# Designing a minibinder against glutathione peroxidase

Target, glutathione peroxidase: MKTIYDYTVKDVSGNPVSLEDYKGKVLLIVNTATGCGFTPQYEGLENLYQKYQGEGLEILDFPCNQFGNQAPGSNEEIQQFCQLRYHTTFKTFGKIKVNGEEAAPLYQFLKSQQKGLGKAIKWNFTKFVVDRNGNVVKRFASATPPEKIVDTLIPLLQ

Starting binder: DAYEWLRENYSEEQQEEVIELYQIFQSYLQWVIEQVKNEGVPVDKEFIEKVLKRFIEIQKDYVSEEIRRAFVIFIRYEYFHLQ

Backbone model:
């Protein structure tokens, strides 16, 4: 049975990172953008990370330019924006595609593991919660602010 | 109103998808307005229709035609009191 740990992504430098490196952690996986009406959600994401990283939360930030070209620039420029403007300390990866035939295998898997309405990612700041065994637990819409995810995280962190 | 029209014509699951797109569109529209605030562009019906058209173009490969049509009608109800 496939889990999140079967997938590899690229860091900001283009180096492969196996998600097996996150085994045992609760993961919050987010496709993001630096020029979006939801971009202020970086603050809420960092607040979650600061509060729960010691309990095993990791936030995996995947910039994505597919929704209105709202994540322009190089991977390094995006990482610097996140760190300087929003003081993020969680991991930002290299830009990713989340929809279409060139969607990253990780996102093809994430979408396949969620029940509900449309399976495509609808916009920036769609969130997936993954348990400590690499199983996808829940998907949250873009408009759901990070603080609303806490009730899902707490049982998984125990 | 738009929510009553949506409730009368679509399943709960379809309603949720349209509302999700609406919440996204609200954020997108506000973002576009901010990008052009210093260019003297009036934020009128024509402007909002152009933004809506671009939003639908982004969504067309990912959201079913039926949901996109429902969404467009919903937006026009909310912003222009049409239909």
């Amino acid at each position: 049975m496939k889990t999140i740990y079967d997938y590899t992504v690229k860091d900001v430098s283009g180096n492969p990172v196996s998600l097996e490196d996150y085994k045992g952690k609760v993961l919050l996986i987010v496709n993001t953008a630096t020029g979006c009406g939801f971009t202020p959600q970086y603050e809420g994401l960092e607040n979650l990370y600061q509060k729960y990283q010691g309990e095993g939360l990791e936030i995996l930030d995947f910039p994505c330019n597919q929704f209105g070209n709202q994540a322009p620039g190089s991977n390094e420029e995006i990482q610097q924006f996140c760190q300087l403007r929003y003081h993020t300390t969680f991991k930002t990866f290299g830009k990713i595609k989340v929809n279409g035939e060139e969607a990253a295998p990780l996102y093809q898997f994430l979408k396949s593991q969620q029940k509900g309405l449309g399976k495509a990612i609808k916009w920036n700041f769609t969130k997936f919660v993954v348990d400590r065994n690499g199983n996808v637990v829940k998907r949250f819409a873009s408009a759901t602010p990070p603080e609303k995810i806490v009730d899902t995280l707490i049982p998984l962190l125990q | 109103d738009a929510y009553e029209w949506l409730r009368e014509n679509y399943s709960e699951e379809q309603q949720e998808e349209v509302i999700e797109l609406y919440q996204i569109f609200q954020s997108y529209l506000q973002w576009v307005i901010e990008q052009v605030k210093n260019e003297g562009v009036p934020v009128d019906k024509e402007f909002i229709e152009k933004v809506l058209k671009r939003f639908i173009e982004i969504q067309k490969d990912y959201v079913s035609e039926e949901i996109r049509r429902a969404f467009v009608i919903f937006i026009r109800y909310e912003y222009f009191h049409l239909q």

All structures and outcomes here were computed rather than measured, so every verdict on binding rests on a prediction of the interface.

## Around the target's Lys122

The first design carried Gln59Asp, in helix 3 of the binder, where the glutamine hydrogen-bonded to the backbone of target Lys122. The edit appeared highly detrimental to predicted binding, and the starting binder remained the reference. Asp59 only grazed that lysine. Aspartate is shorter and lacks the amide hydrogen donor, so it probably could not reproduce the bond.

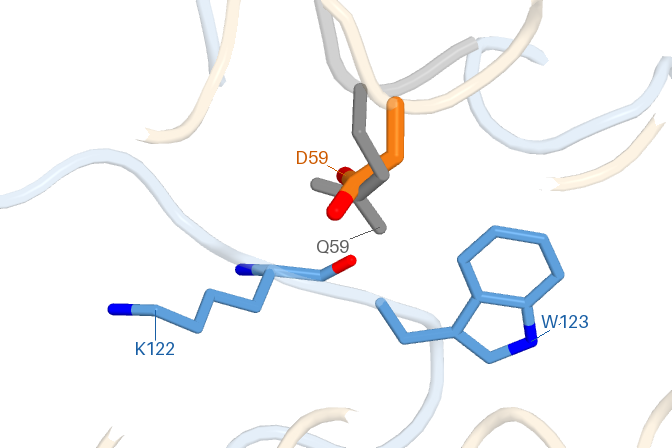
Gln59Asp beside target Lys122 and Trp123, with the old side chain gray, the new one orange and target residues blue. Each close-up shows one of several predicted models, with close polar atoms joined by dashes; the discussion ignores those that don't recur across predictions.

Ile73Arg changed a helix 4 residue that had no stable contact with the target. Its predicted consequence for complex formation was a gain, and this design became the reference. Arg73 made no stable contact either, so the interface offered no explanation for the improvement.

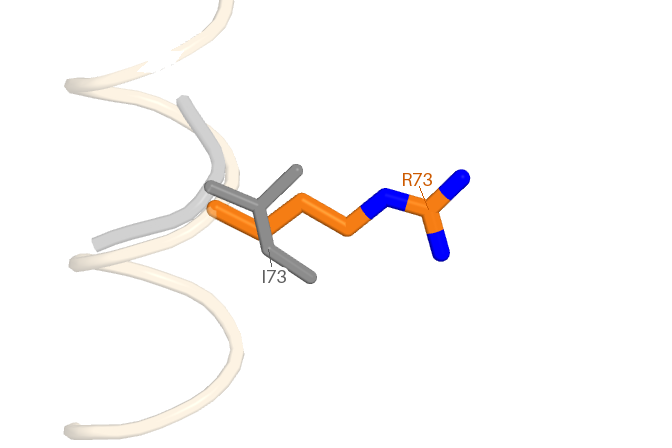
Ile73Arg, with no target residue near enough to draw.

Glu17Trp, in helix 2, replaced a residue that lay against target Lys122 and formed a salt bridge with it. This variant's modelled binding was weaker than the reference's. Trp17 spread over target Leu117, Gly118 and Lys122. Binder Glu20 took over the salt bridge and Gln59 reached target Trp123, but binder Val63 lost the lysine. The bulky ring may have unsettled the packing around it.

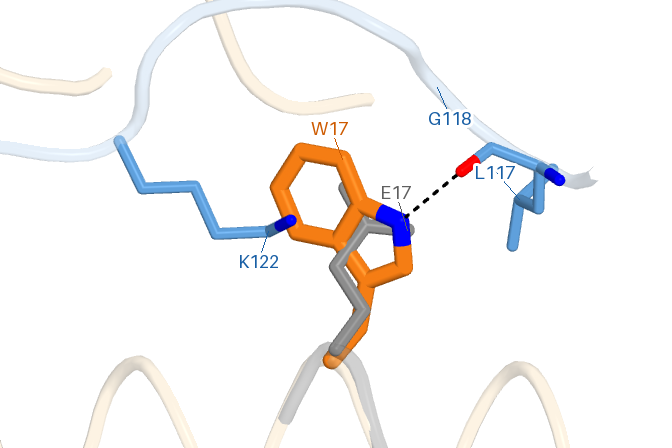
Glu17Trp with target Leu117, Gly118 and Lys122.

## The target's Gly35 loop, Asn99 and the periphery

Further along helix 2, Trp31His replaced a ring that covered target Gly35, Cys36 and Gly37 and hydrogen-bonded to the Gly35 backbone. The edit appeared unfavorable for binding in the prediction. His31 kept the bond but packed only against Gly37, while binder Glu13 and Glu17 picked up target Lys119. In this setting, the smaller ring probably covered too little of the loop.

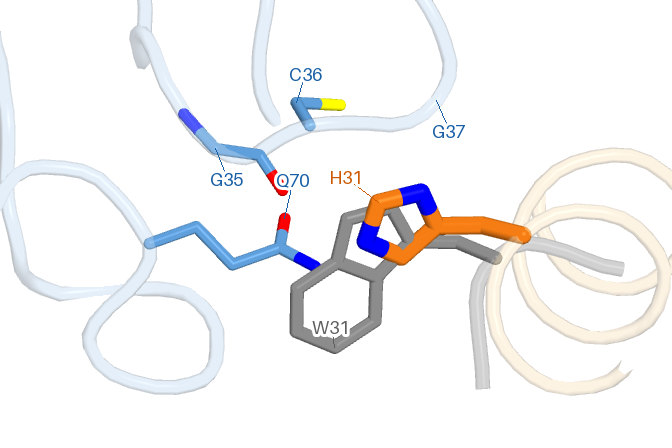
Trp31His with target Gly35, Cys36, Gly37 and Gln70.

Tyr62Arg altered a helix 3 residue that rested on target Phe67 and Asn99. For complex formation, the computed result was a loss. Arg62 kept Asn99 and exchanged Phe67 for Ala120. A positive charge may be unwelcome here, close to the target's lysine-rich loop.

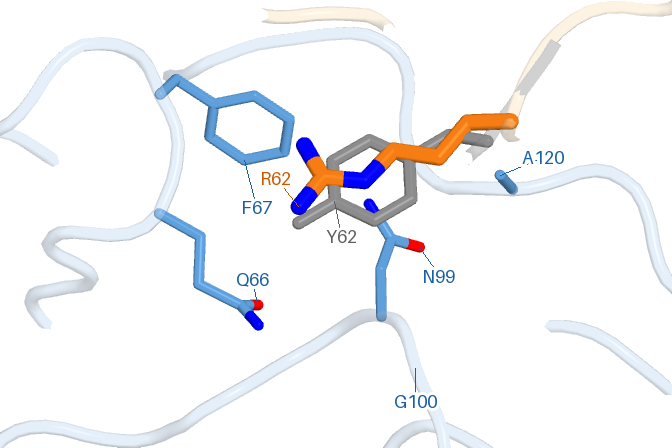
Tyr62Arg with target Gln66, Phe67, Asn99, Gly100 and Ala120.

Ala2Ser lay in helix 1, where the alanine made no lasting target contact. The variant was predicted to bind on par with the reference and was not carried forward. Ser2 also stayed clear of the target, as fits a small change outside the interface.

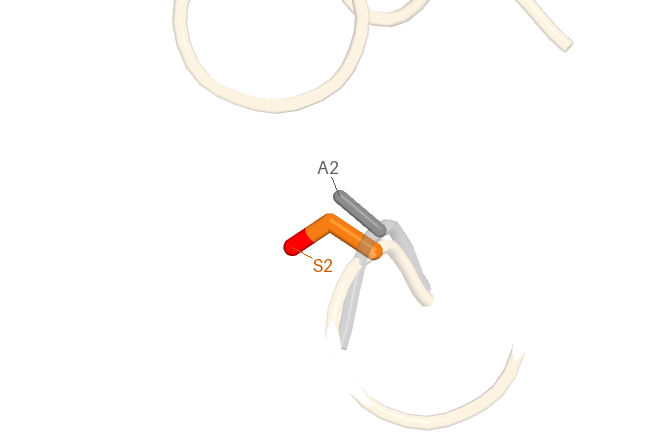
Ala2Ser, with no target residue in drawing range.

Arg54Val removed a helix 3 side chain that only brushed target Gly68 and Asn69. It appeared detrimental to modelled binding. Val54 had no persistent contact, and binder Tyr62 slipped off target Phe67. Valine is a poorer helix former than arginine, so a small disturbance of helix 3 was one possible cause.

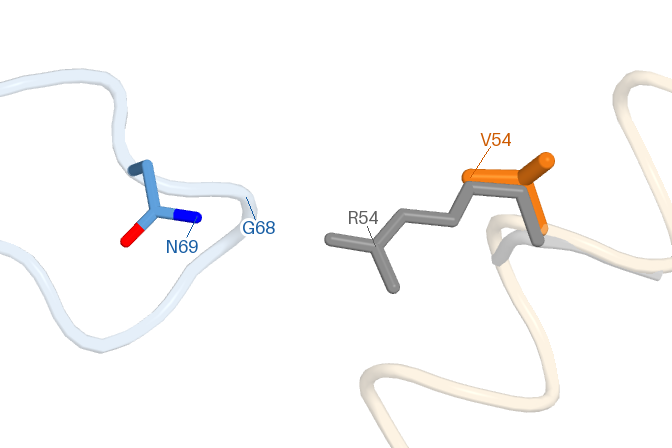
Arg54Val with target Gly68 and Asn69.

## Between the target's Leu117 and Ala141

Glu20Arg reversed the charge of a helix 2 residue nestled against target Lys122 and Ala141. The predicted effect on complex formation was a large loss. No reliable binding arrangement emerged, leaving no new contacts to read. A long, positive side chain beside the lysine could plausibly both crowd and repel it.

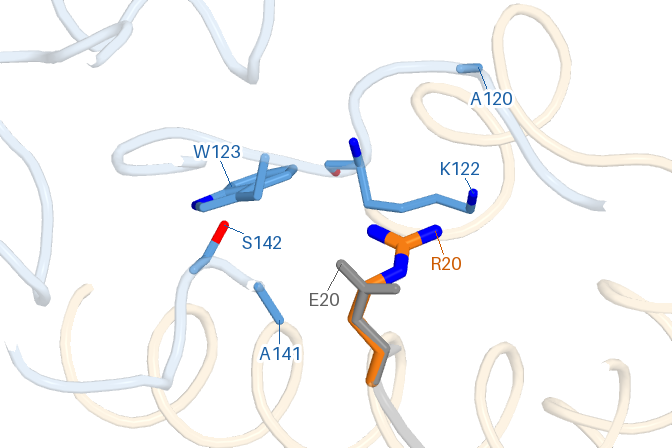
Glu20Arg laid onto the earlier design's pose, with target Ala120, Lys122, Trp123, Ala141 and Ser142.

Glu20Tyr put an aromatic ring in place of the same glutamate between target Lys122 and Ala141. Here the computed binding was far weaker than the reference's. Yet Tyr20 kept both contacts, added target Leu117 and hydrogen-bonded to the backbone and side chain of target Ser142, while binder Glu16 also reached Leu117. Those additions did not explain the loss. Both replacements were larger and neither was acidic, suggesting that the glutamate's size or charge mattered.

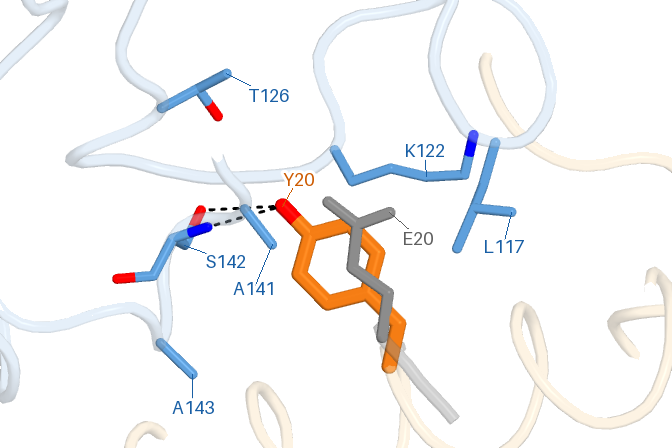
Glu20Tyr with target Leu117, Lys122, Thr126, Ala141, Ser142 and Ala143.

Glu17Gln neutralized the binder residue that formed the salt bridge to target Lys122. It appeared inconsequential for predicted binding, and the reference stood. Gln17 only skimmed target Leu117, Gly118 and Lys122. The bridge therefore seemed dispensable, which made bulk the likelier problem with tryptophan at this position.

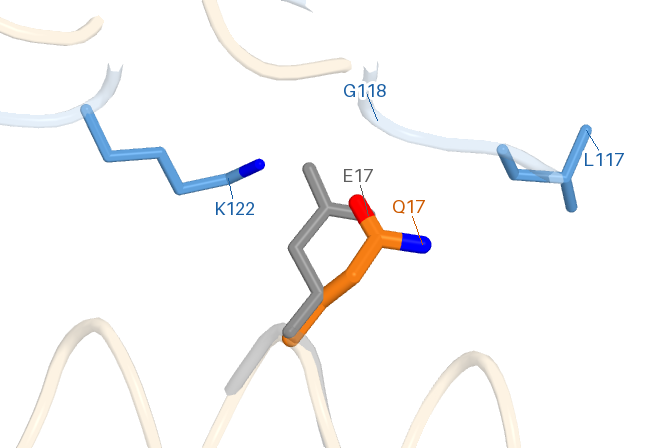
Glu17Gln with target Leu117, Gly118 and Lys122.

## The target's Phe67 and Trp123

Tyr62Lys returned to the binder ring that sat on target Phe67 and Asn99. Complex formation suffered a large loss in the prediction. Lys62 held Phe67 but not Asn99, and binder Glu13 gained target Gly116. As with arginine, the positive charge was suspect, and losing Asn99 may have made matters worse.

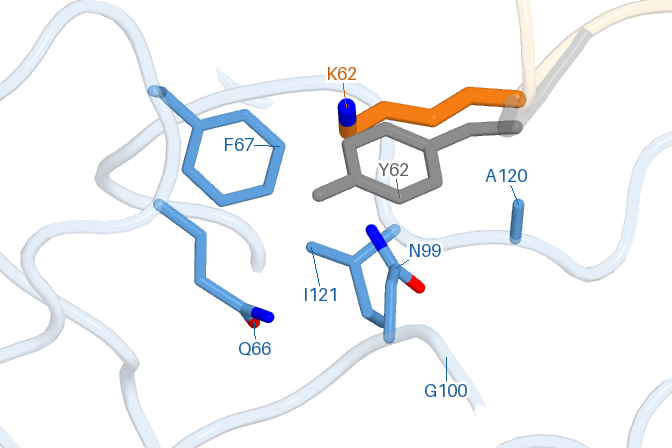
Tyr62Lys with target Gln66, Phe67, Asn99, Gly100, Ala120 and Ile121.

One design combined Ile24Val, Ser27Glu and Tyr28Lys in helix 2 with Ile58Lys in helix 3. Binder Ile24, Tyr28 and Ile58 all leaned on target Trp123; Ile24 also met Lys122, Ile58 met Phe67 and Gly68, and Ser27 touched Phe38. Its predicted binding fell far below the reference's, and no trustworthy complex was obtained. Bringing charges into this largely nonpolar patch was a likely cause, though no single edit could be blamed.

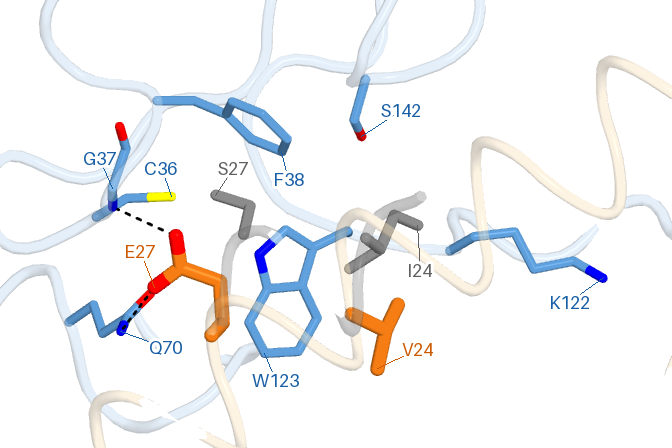
Ile24Val and Ser27Glu with target Cys36, Gly37, Phe38, Gln70, Lys122, Trp123 and Ser142.

Tyr62Leu swapped the ring on target Phe67 and Asn99 for an aliphatic side chain. It appeared to leave computed binding about the same and was not adopted. Leu62 packed against target Asn99 and Ala120, binder Glu17 gained a salt bridge to target Lys119, and binder Ile58 lost target Gly68. Arginine had touched the same pair as leucine and fared worse, so an uncharged side chain seemed to matter more than aromaticity or the Phe67 contact.

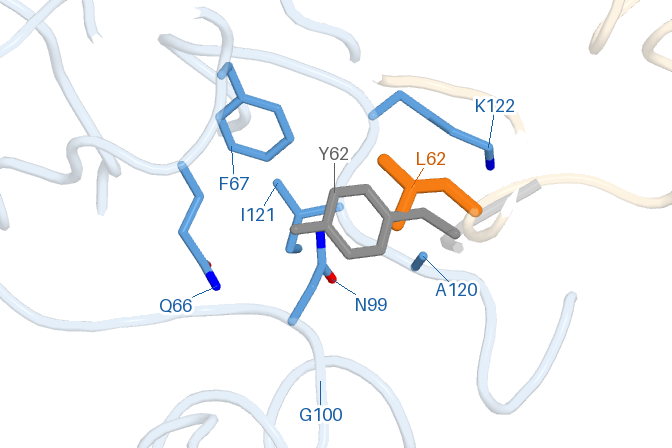
Tyr62Leu with target Gln66, Phe67, Asn99, Gly100, Ala120, Ile121 and Lys122.

Ile24Leu, Ser27Met, Trp31Ile and Phe55Met came together. On the target, Ile24 had touched Lys122 and Trp123, Ser27 had met Phe38, Trp31 had bonded to the Gly35 loop, and Phe55, in helix 3, had rested on Trp123. The modelled consequence was a large loss of binding.

Leu24, Met27 and Ile31 all gathered on target Phe38, the bond to Gly35 vanished, and Met55 scarcely reached Trp123. Binder Gln59 gained Trp123, but Glu20 lost Lys122 and Gln23 lost target Ala143. Extra grease around Phe38 apparently could not replace the original fit, although the edits' separate effects remained unknown.

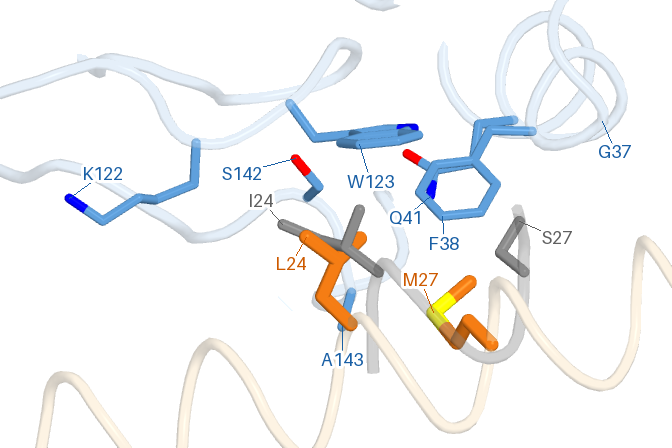
Ile24Leu and Ser27Met with target Gly37, Phe38, Gln41, Lys122, Trp123, Ser142 and Ala143.

Another design joined Glu17Ile, Arg54Gln, Ile58Phe and Val63Ile. Binder Glu17 and the loop residue Val63 had both contacted target Lys122, Arg54 had grazed target Gly68 and Asn69, and Ile58 had packed against target Phe67, Gly68 and Trp123. This variant was expected to bind more weakly than the reference.

Ile17 turned to target Leu117 and Gly118, Gln54 and Ile63 made no lasting contact, and binder Glu13 picked up target Gly116. Both Phe58 and binder Tyr62 were off Phe67. Thinner packing around Lys122 and Phe67 may have added up to the loss.

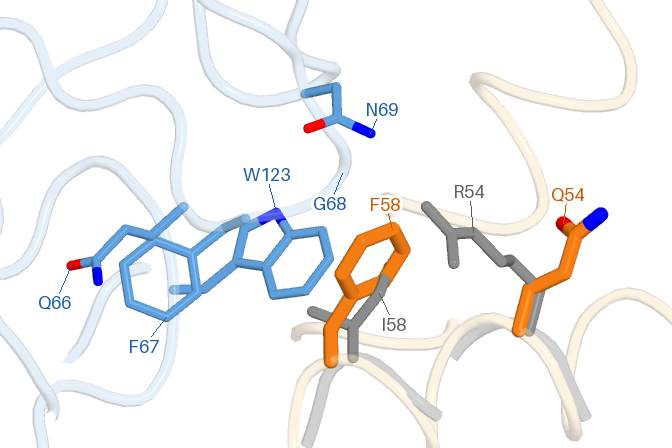
Ile58Phe and Arg54Gln with target Gln66, Phe67, Gly68, Asn69 and Trp123.

## Between the target's Gly35 loop and Trp123

Tyr28Glu, Trp31His, Asp61Pro and Tyr62Leu were introduced together. Tyr28 had lain against target Trp123, Trp31 against the target's Gly35 loop and Tyr62 against target Phe67 and Asn99, while Asp61, in helix 3, had no stable contact. The combination appeared beneficial to predicted binding and became the reference, with Arg73 retained.

Glu28 stayed on Trp123 and added a hydrogen bond to target Gln70. His31 kept the Gly35 bond and packed against Cys36 and Gly37, while Leu62 met Asn99 and Ala120. Pro61 stayed off the target, and binder Ile58 lost target Gly68. Alone, His31 had been predicted to hurt and Leu62 to be neutral, so the gain presumably involved Glu28, Pro61 or an interplay among the edits.

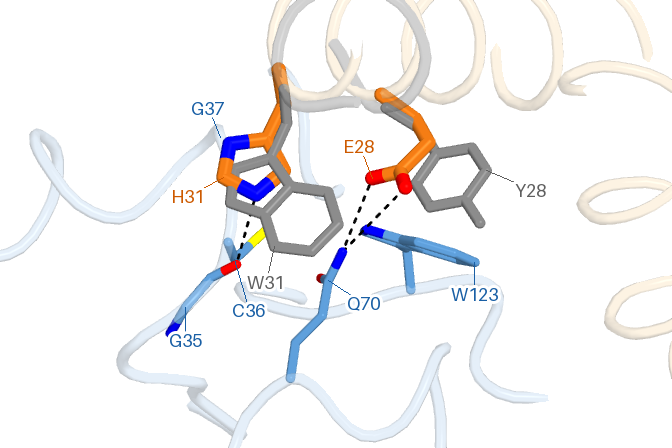
Trp31His and Tyr28Glu with target Gly35, Cys36, Gly37, Gln70 and Trp123.

On that background came Glu17Lys, Gln23Leu, His31Thr and Phe55Trp. The old residues had supplied, respectively, the salt bridge to target Lys122, contact with target Ala143, the bond to target Gly35 and packing on target Trp123. The computed outcome for complex formation was a large loss, with no dependable arrangement of the two chains. Repulsion near Lys122, a missing Gly35 bond and crowding at Trp123 were all possible, but could not be separated.

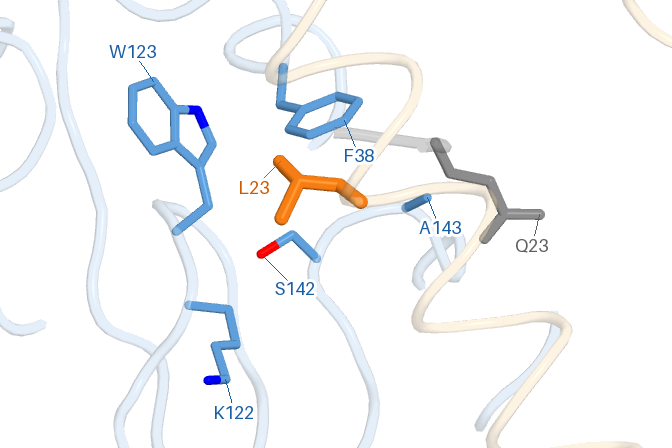
Gln23Leu with target Phe38, Lys122, Trp123, Ser142 and Ala143.

Glu28Val changed only the binder residue that bonded to target Gln70 and packed against target Trp123. The variant's predicted binding was weaker than the reference's. Val28 still touched Trp123 but had no polar group to offer Gln70. Tyrosine had also lacked that bond, which supported a real contribution from the glutamate without showing that it explained the whole earlier gain.

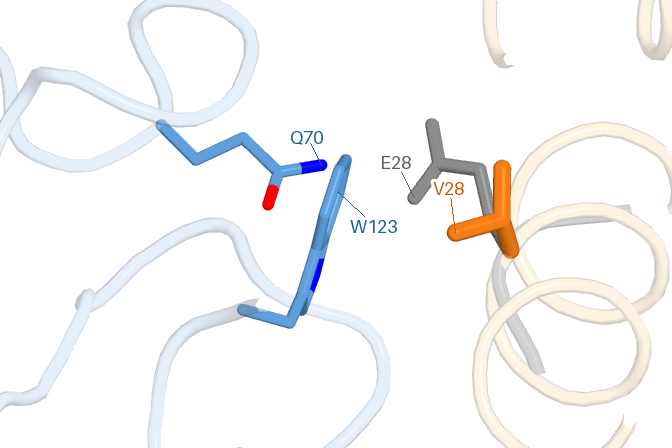
Glu28Val with target Gln70 and Trp123.

## What the target asks of a binder

The best design carried Tyr28Glu, Trp31His, Asp61Pro, Tyr62Leu and Ile73Arg. It was predicted to bind better than the starting binder, through a confidently modelled interface.

Its sequence: DAYEWLRENYSEEQQEEVIELYQIFQSELQHVIEQVKNEGVPVDKEFIEKVLKRFIEIQKPLVSEEIRRAFVRFIRYEYFHLQ

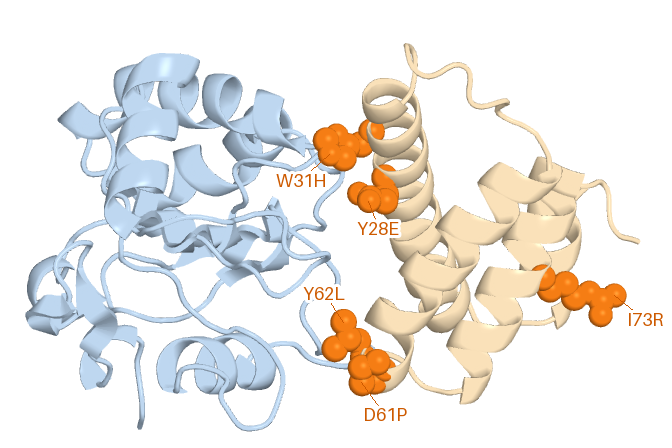
The whole final complex, with the target pale blue, the binder pale orange and side chains that differ from the start shown as orange spheres.

The predictions favored a binder that enclosed target Lys122 and Trp123 between helices 2 and 3. Binder Gln59 supplied an amide for the lysine's backbone and Glu20 an acidic neighbor, with Leu21 and Val63 packing alongside. Ile24, Phe55 and Ile58 gave Trp123 a nonpolar surround, while Ser27 met target Phe38 and Gln23 met target Ala143, though these five were only edited in groups.

Toward the target's Gly35 loop, the predictions favored binder Glu28, able to bond to target Gln70, and a ring at position 31 that bonded to the Gly35 backbone, with histidine favored only alongside the other edits. Binder position 62 suited an uncharged leucine or tyrosine against target Asn99, and position 17 accepted glutamate or glutamine. Arg54 was worth keeping and Arg73 helped, despite little or no direct contact.

The predictions disfavored positive charge at binder positions 20 and 62, bulky aromatics at 17 and 20, aspartate at 59, and valine at 28 or 54. Additional contacts did not by themselves improve predicted binding.